The binder covers a mostly helical surface of MraZ, a transcriptional regulator from Oscillospiraceae, where nonpolar and charged side chains lie beside an acidic loop. Nothing here is tested at the bench: all structures and effects on binding are model predictions.

Target sequence: MLMGQYEHSIDPKNRINFPAKFREQLGESFILTVGLDECVAVYSAEEWDKLEQKINQLPMSRGRSIKRYFFSNAVTVEPDKQGRILLPTHLREYAHLEKDVIVTGASDHAEIWDVTRWQNYIGHLTSESVAEELDSLEF

Starting nanobody (VHH): QVQLVESGGGLVQSGDSLRLSCTASGRTFREYIMGWYRQAPGKRRELVADIFSSGNAIYADSVKGRFTISRDNTKDTVYLQMNSLKPEDTAVYYCNALSLEEVADYWGKGTQVTVSS

Co-folded model of the target and the binder:
């Protein structure tokens, strides 16, 4: 389970040190692609296969463009000896990653966010909106 | 479970604009990939546009440059701005909410758009 958040900076070669705790859980290589929000999603090979299976269960007429979007943006990366990964240009542009980023756990995958966009996103997750979601779960 | 309610359809002339709205009831709207689909009589339902929570959108080739999908995650609403309408755009337009977590989608009942020449 991927939990917590870590702040990093993108170096001049467009790499970041990826959190060691996450690298241990994601494996020797893992997949970067577009997130559902303006972030980069990071999957282990195992969780990537599960996502593909979920998308493939969708009817062809509705799943085709979504599958193409996720998979055409996907790249496999391997951290270097110093634990750095290359952030491809198309993913940095998608997520607006410039310099400072947050790498956060989202249980079955990790996400890479621009720090400012992350802070704005977290600001919309008020205690009021969380309480409303908990009420819908009938606690 | 989410309920989707479309509005904004109608009869217009070629070259006109319409704006469709779809309001979702239920929490977790931000988790859905929202979309507009359409179905003309005797044809298969086809994608018009999809939009992620990020605001990034995917369009069918037939509507690129004329239609714009947008979403307001604070109002649980997705919109379709349809400009330069053509008779071939005549169809029932359906709102769709797709959850990858549930491996399920939800459909509205549709709104009719008719474009006369």
């Amino acid at each position: 389970m991927l939990m917590g958040q870590y702040e990093h900076s993108i170096d001049p070669k467009n790499r970041i040190n990826f959190p060691a705790k996450f690298r241990e859980q994601l494996g020797e290589s893992f997949i970067l692609t577009v997130g559902l929000d303006e972030c980069v999603a990071v999957y282990s090979a195992e969780e990537w296969d599960k996502l593909e299976q979920k998308i493939n269960q969708l009817p062809m007429s509705r799943g085709r463009s979504i599958k193409r979007y996720f998979f055409s943006n996907a790249v496999t990366v391997e951290p270097d000896k110093q634990g750095r990964i290359l952030l491809p240009t198309h993913l940095r542009e998608y997520a607006h990653l410039e310099k400072d980023v947050i790498v956060t756990g989202a249980s079955d995958h990790a996400e890479i966010w621009d720090v400012t966009r992350w802070q704005n996103y977290i600001g919309h997750l008020t205690s009021e909106s969380v309480a409303e979601e908990l009420d819908s779960l009938e606690f | 479970q989410v309920q989707l309610v479309e509005s904004g359809g109608g009869l217009v002339q070629s070259g006109d604009s319409l704006r469709l709205s779809c309001t979702a009831s239920g929490r977790t709207f931000r988790e859905y990939i929202m979309g507009w689909y359409r179905q003309a009589p005797g044809k298969r339902r086809e994608l018009v546009a999809d939009i992620f929570s990020s605001g990034n959108a995917i369009y069918a080739d037939s509507v690129k440059g004329r239609f714009t999908i947008s979403r307001d995650n604070t109002k649980d609403t997705v919109y379709l701005q349809m400009n330069s309408l053509k008779p071939e755009d005549t169809a029932v337009y359906y709102c769709n909410a797709l959850s990858l977590e549930e491996v399920a989608d939800y459909w509205g009942k549709g709104t009719q758009v008719t474009v006369s020449s």

Numbering is sequential along each chain and follows no antibody scheme. Each round alters the current lead, which at first is the starting design.

## Round 1

Is the V103→K variant better, worse, or the same as the current lead for binding the target?

Prediction: Worse. V103, in the binder's CDR3, rests against target K54 and Q57. The variant has no reliable placement, but a positive charge beside K54 is a plausible cause.

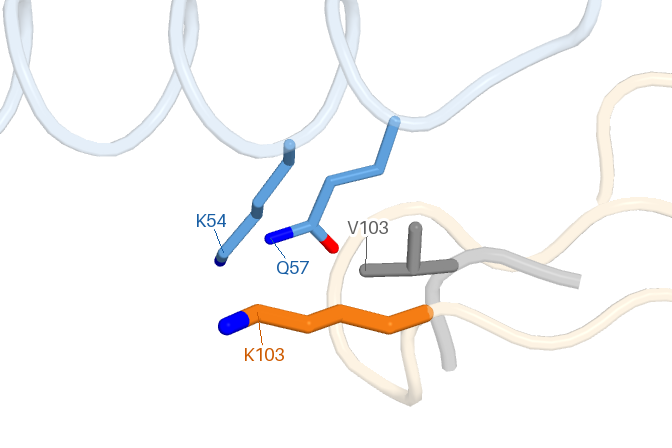
V103→K near target K54 and Q57, with the old side chain gray, the new one orange and target residues blue. Here and below, any dashes link polar atoms that lie close in one sampled model; the text goes by what most predictions agree on, which may be fewer bonds.

## Round 2

Would L100→D tighten or loosen the grip on the target?

Prediction: Loosen it greatly. Leucine at this CDR3 position touches target F70, and with aspartate the complex becomes uncertain. Shielding a charge from water beside a nonpolar ring is probably costly.

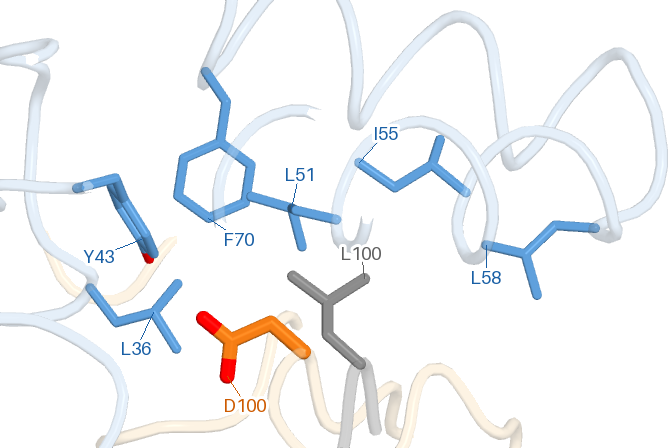
L100→D with target L36, I55, L58 and F70.

## Round 3

Is there any binding penalty from F52→E?

Prediction: Yes, a large one. F52 in CDR2 nestles against target L36, Y69 and F70. Glutamate yields no dependable pose, likely because it trades a broad hydrophobic face for a charge.

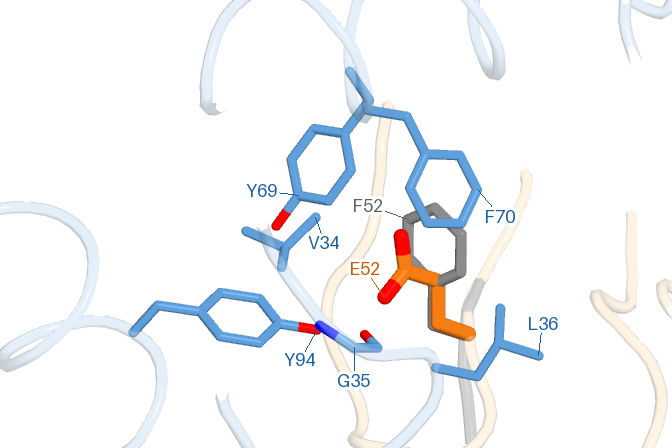
F52→E laid onto the earlier design's pose, with target L36, Y69 and F70.

## Round 4

What happens to binding with S53→W?

Prediction: It gets weaker. S53 in CDR2 makes a backbone-to-backbone hydrogen bond with target L36. The variant's position is unresolved; tryptophan may be too bulky where the chains approach so closely.

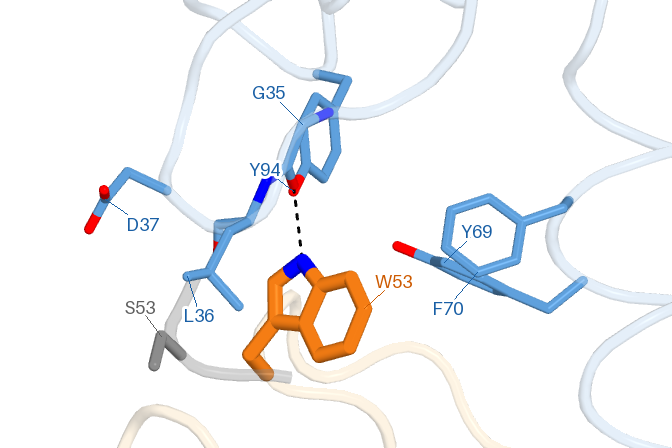
S53→W with target G35, L36 and D37.

## Round 5

Does the N56→W + L100→E variant lose affinity for the target?

Prediction: Yes, a great deal. The binder's N56 (CDR2) touches target Y94, and its L100 touches F70; the variant cannot be placed with confidence. Charge at 100 is suspect after round 2, but the two effects cannot be separated.

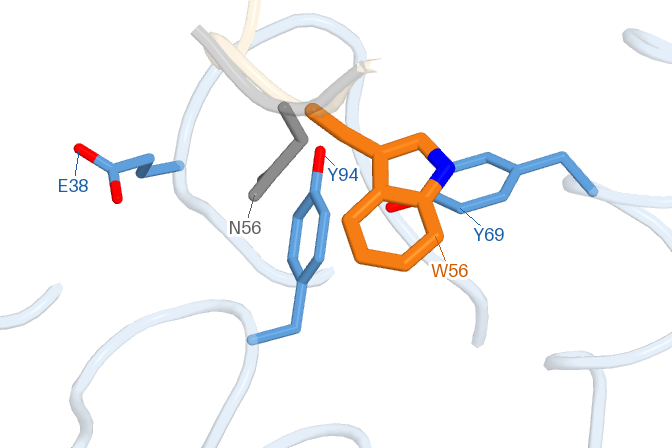
N56→W laid onto the earlier design's pose, with target E38, Y69 and Y94.

## Round 6

Would the I58→N variant bind better or worse than the current lead?

Prediction: Better, so it becomes the lead. The binder's I58 (CDR2) lies against target S65 and Y69, whereas the polar asparagine only grazes S65. Meanwhile binder S54 gains a hydrogen bond to Y69, and binder N56 shifts from target Y94 to Y69. The benefit may come from this resettling of the loop.

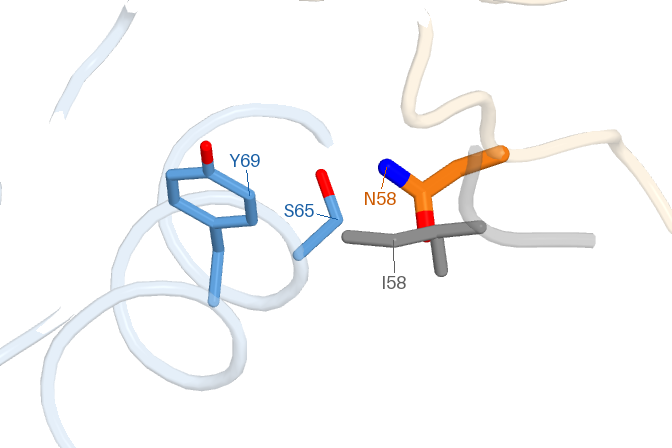
I58→N with target S65 and Y69.

## Round 7

Is I33→Y better, worse, or the same as the current lead for binding?

Prediction: Much worse. I33 in CDR1 fits against target L36 and I66, and its backbone hydrogen-bonds to R62. Tyrosine leaves the binding mode unclear, perhaps because its ring overfills a snug space.

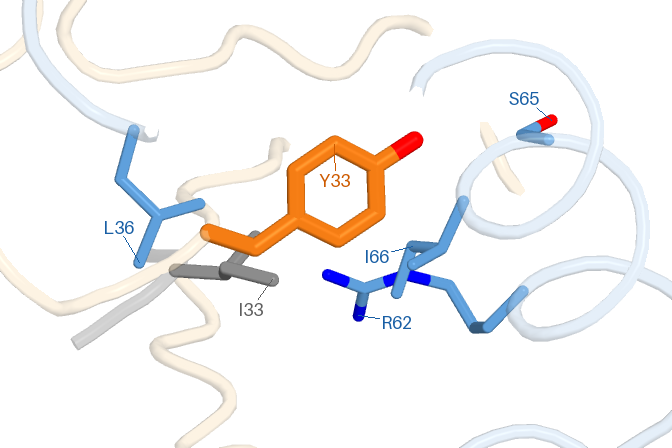
I33→Y with target L36, R62, S65 and I66.

## Round 8

Would L100→Y tighten or loosen the grip?

Prediction: Loosen it. The binder's leucine now meets target I66 as well as F70. Tyrosine gives no trustworthy pose, though it costs less than aspartate did. It keeps a nonpolar surface, but its size or hydroxyl may fit poorly.

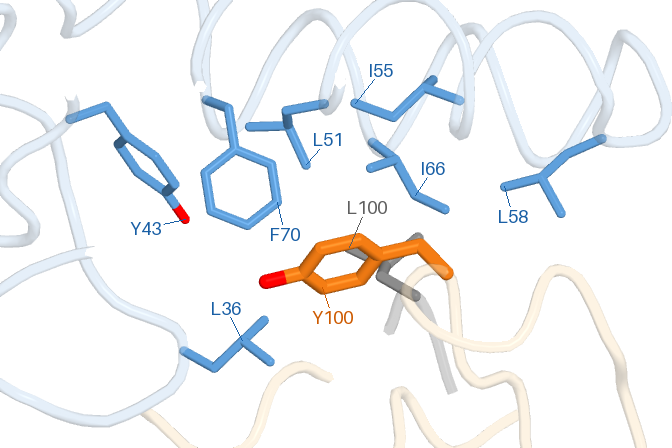
L100→Y with target L36, L58, I66 and F70.

## Round 9

Does N96→Q carry a binding penalty?

Prediction: None, and no bonus either, so the lead keeps N96. Both amides hydrogen-bond from the base of CDR3 to target R62, whose flexible side chain presumably accommodates the extra length.

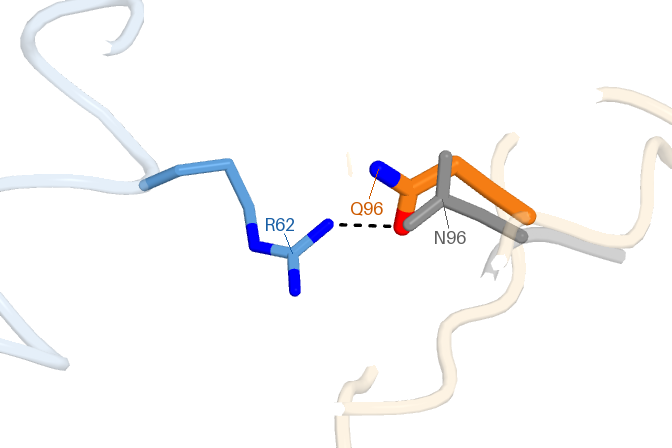
N96→Q with target R62.

## Round 10

What happens to binding with T28→N + S53→A?

Prediction: It improves, and both replacements are carried forward. Position 28 in CDR1 makes no lasting target contact with either residue. Binder A53 keeps serine's backbone bond to target L36 and its contact with D37, so the hydroxyl seems dispensable. Binder S54 loses touch with target E38. These contacts do not explain the gain, and neither replacement can be credited alone.

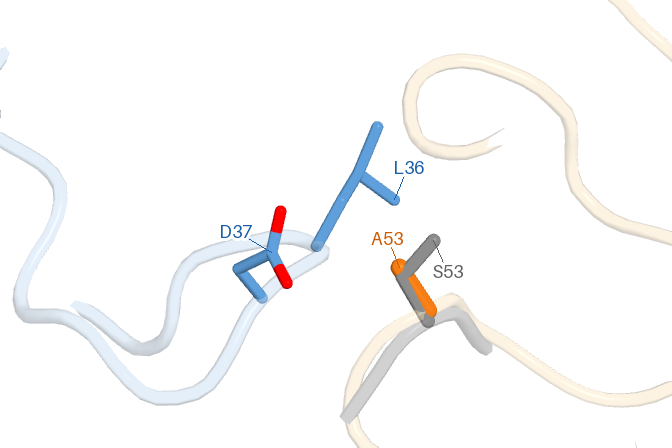
S53→A with target L36 and D37.

## Round 11

Does the A53→S + N58→F variant lose affinity?

Prediction: Yes, affinity is lost. In CDR2, the restored serine only brushes target L36 and D37, without alanine's backbone bond. F58 extends asparagine's contact with target S65 to R68 and Y69, and binder D50 gains a hydrogen bond to S65. The added contacts may not make up for the lost backbone bond, though either replacement could be responsible.

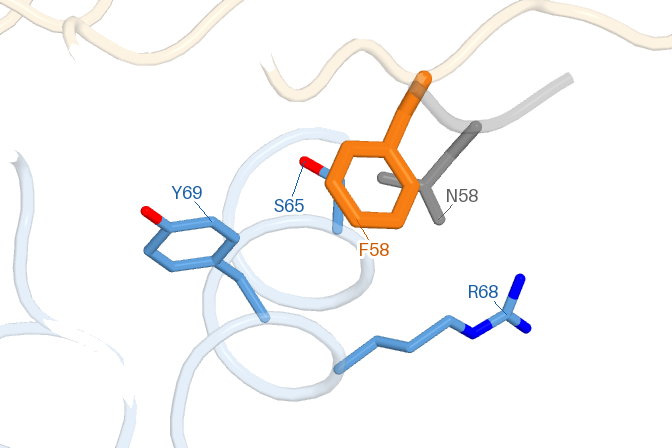
N58→F with target S65, R68 and Y69.

## Round 12

Would L100→K bind better or worse than the current lead?

Prediction: Far worse. Lysine replaces the binder leucine that sits on target I66 and F70, and no clear pose emerges. With both charge signs faring badly, this spot appears to need a nonpolar partner.

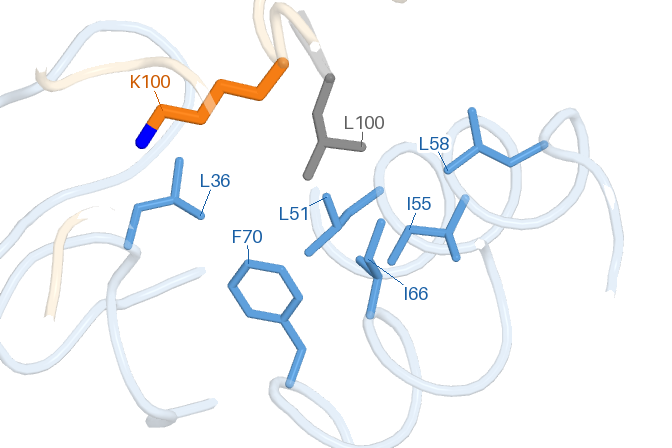
L100→K laid onto the earlier design's pose, with target L36, I66 and F70.

## Round 13

For binding, is F52→Y better, worse, or the same as the current lead?

Prediction: Better, and it takes over as lead. The CDR2 ring stays against target L36 and Y69 but leaves I66. Binder S54 regains target E38, while binder N58 loses S65. Keeping the ring probably preserves the fit; the hydroxyl has no evident partner, so the reason for the gain is unclear.

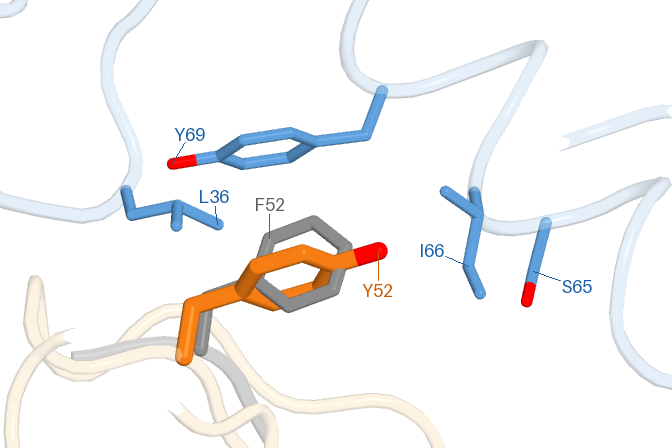
F52→Y with target L36, S65, I66 and Y69.

## Round 14

Would Y52→E tighten or loosen the hold on MraZ?

Prediction: Loosen it sharply. The binder gives up its ring against target L36 and Y69, and its placement becomes doubtful. As in round 3, a carboxylate seems a poor substitute for aromatic packing.

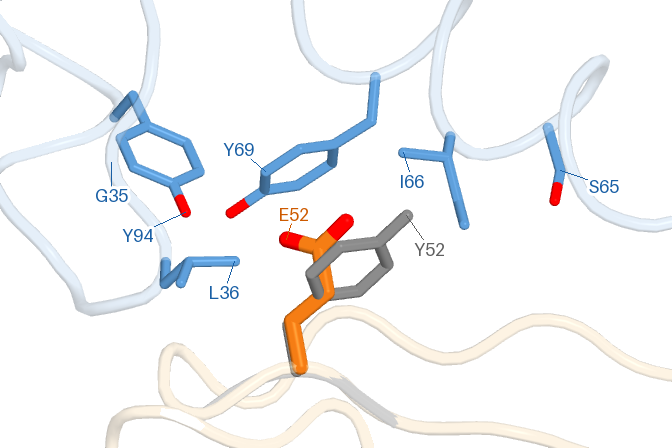
Y52→E laid onto the earlier design's pose, with target L36, I66 and Y69.

## Round 15

Any binding penalty from N56→H?

Prediction: None; it is a bonus, and H56 joins the lead. Like asparagine, this CDR2 histidine leans on target Y69, and its flat ring may suit that aromatic neighbor better. Binder D50 also gains a salt bridge with target R62, so part of the benefit could be indirect.

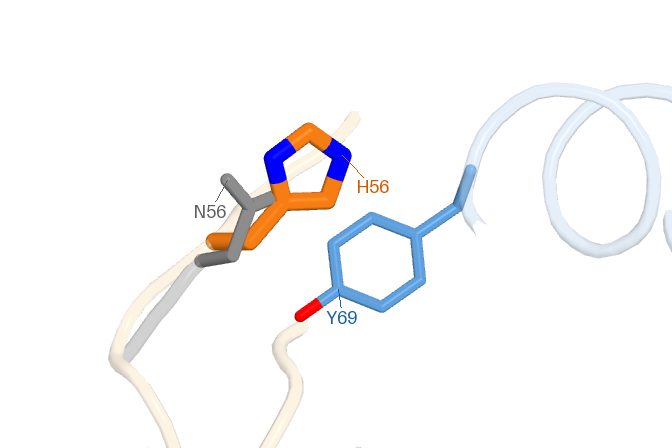
N56→H with target Y69.

## Round 16

What happens to binding if S54→T is made?

Prediction: It gets much weaker. The binder's S54 (CDR2) bonds backbone to backbone with target L36, touches D37 and E38, and hydrogen-bonds to Y69 and Y94. Threonine retains a hydroxyl, yet the model cannot settle on a pose. Its extra methyl group may crowd this close network.

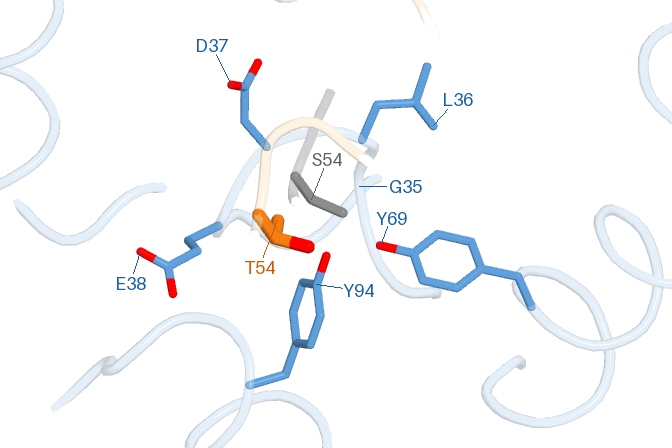
S54→T with target L36, D37, E38, Y69 and Y94.

## Round 17

Does the Y52→A + N58→V variant lose affinity?

Prediction: Yes, heavily, and its position on the target is uncertain. In the lead's CDR2, Y52 presses on target L36 and Y69, while N58 scarcely reaches S65. Losing the ring is the likelier cause, but valine's share is unknown.

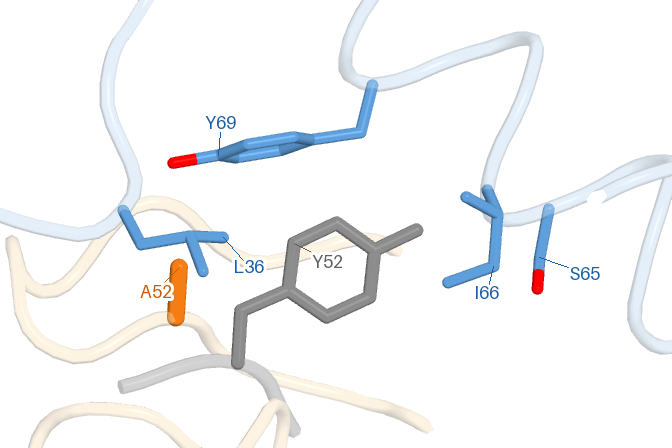
Y52→A with target L36, S65, I66 and Y69.

## The resulting design

The best design overall is the lead from round 15, carrying T28→N + F52→Y + S53→A + N56→H + I58→N. It is predicted to bind far better than the start, with a confidently modelled interface.

Final sequence: QVQLVESGGGLVQSGDSLRLSCTASGRNFREYIMGWYRQAPGKRRELVADIYASGHANYADSVKGRFTISRDNTKDTVYLQMNSLKPEDTAVYYCNALSLEEVADYWGKGTQVTVSS

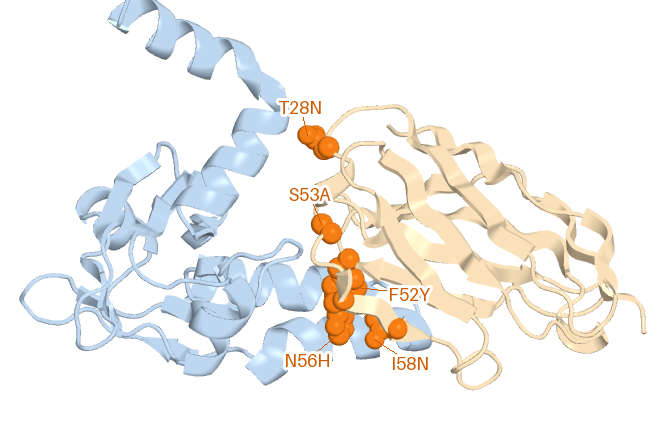
The whole final complex, with the target pale blue, the binder pale orange and side chains that differ from the start as orange spheres.

## What this target wants

The predictions favor hydrophobic side chains of the right size against target L36, I66, Y69 and F70. On the binder, that means isoleucine at 33, leucine at 100 and an aromatic ring at 52, preferably tyrosine. Binder V103 is favored over lysine beside target K54.

At the target's L36–E38 loop, they favor small residues: binder A53 and S54 both bond to the L36 backbone, and S54 also hydrogen-bonds to target Y69 and Y94. Nearby, histidine is preferred to asparagine at binder position 56, and asparagine to isoleucine at 58, despite making less contact.

In the final model, target R62 forms salt bridges with binder D50 and D105 and hydrogen bonds with binder Y37 and N96, where glutamine serves about equally well. Binder R30 pairs with target D37, and binder L98 rests on target L58 and R62. Of these binder positions, only 96 is varied here.

The predictions advise against glutamate at binder position 52, either charge at 100, large rings at 33, 53 or 100, and even one extra methyl group at 54.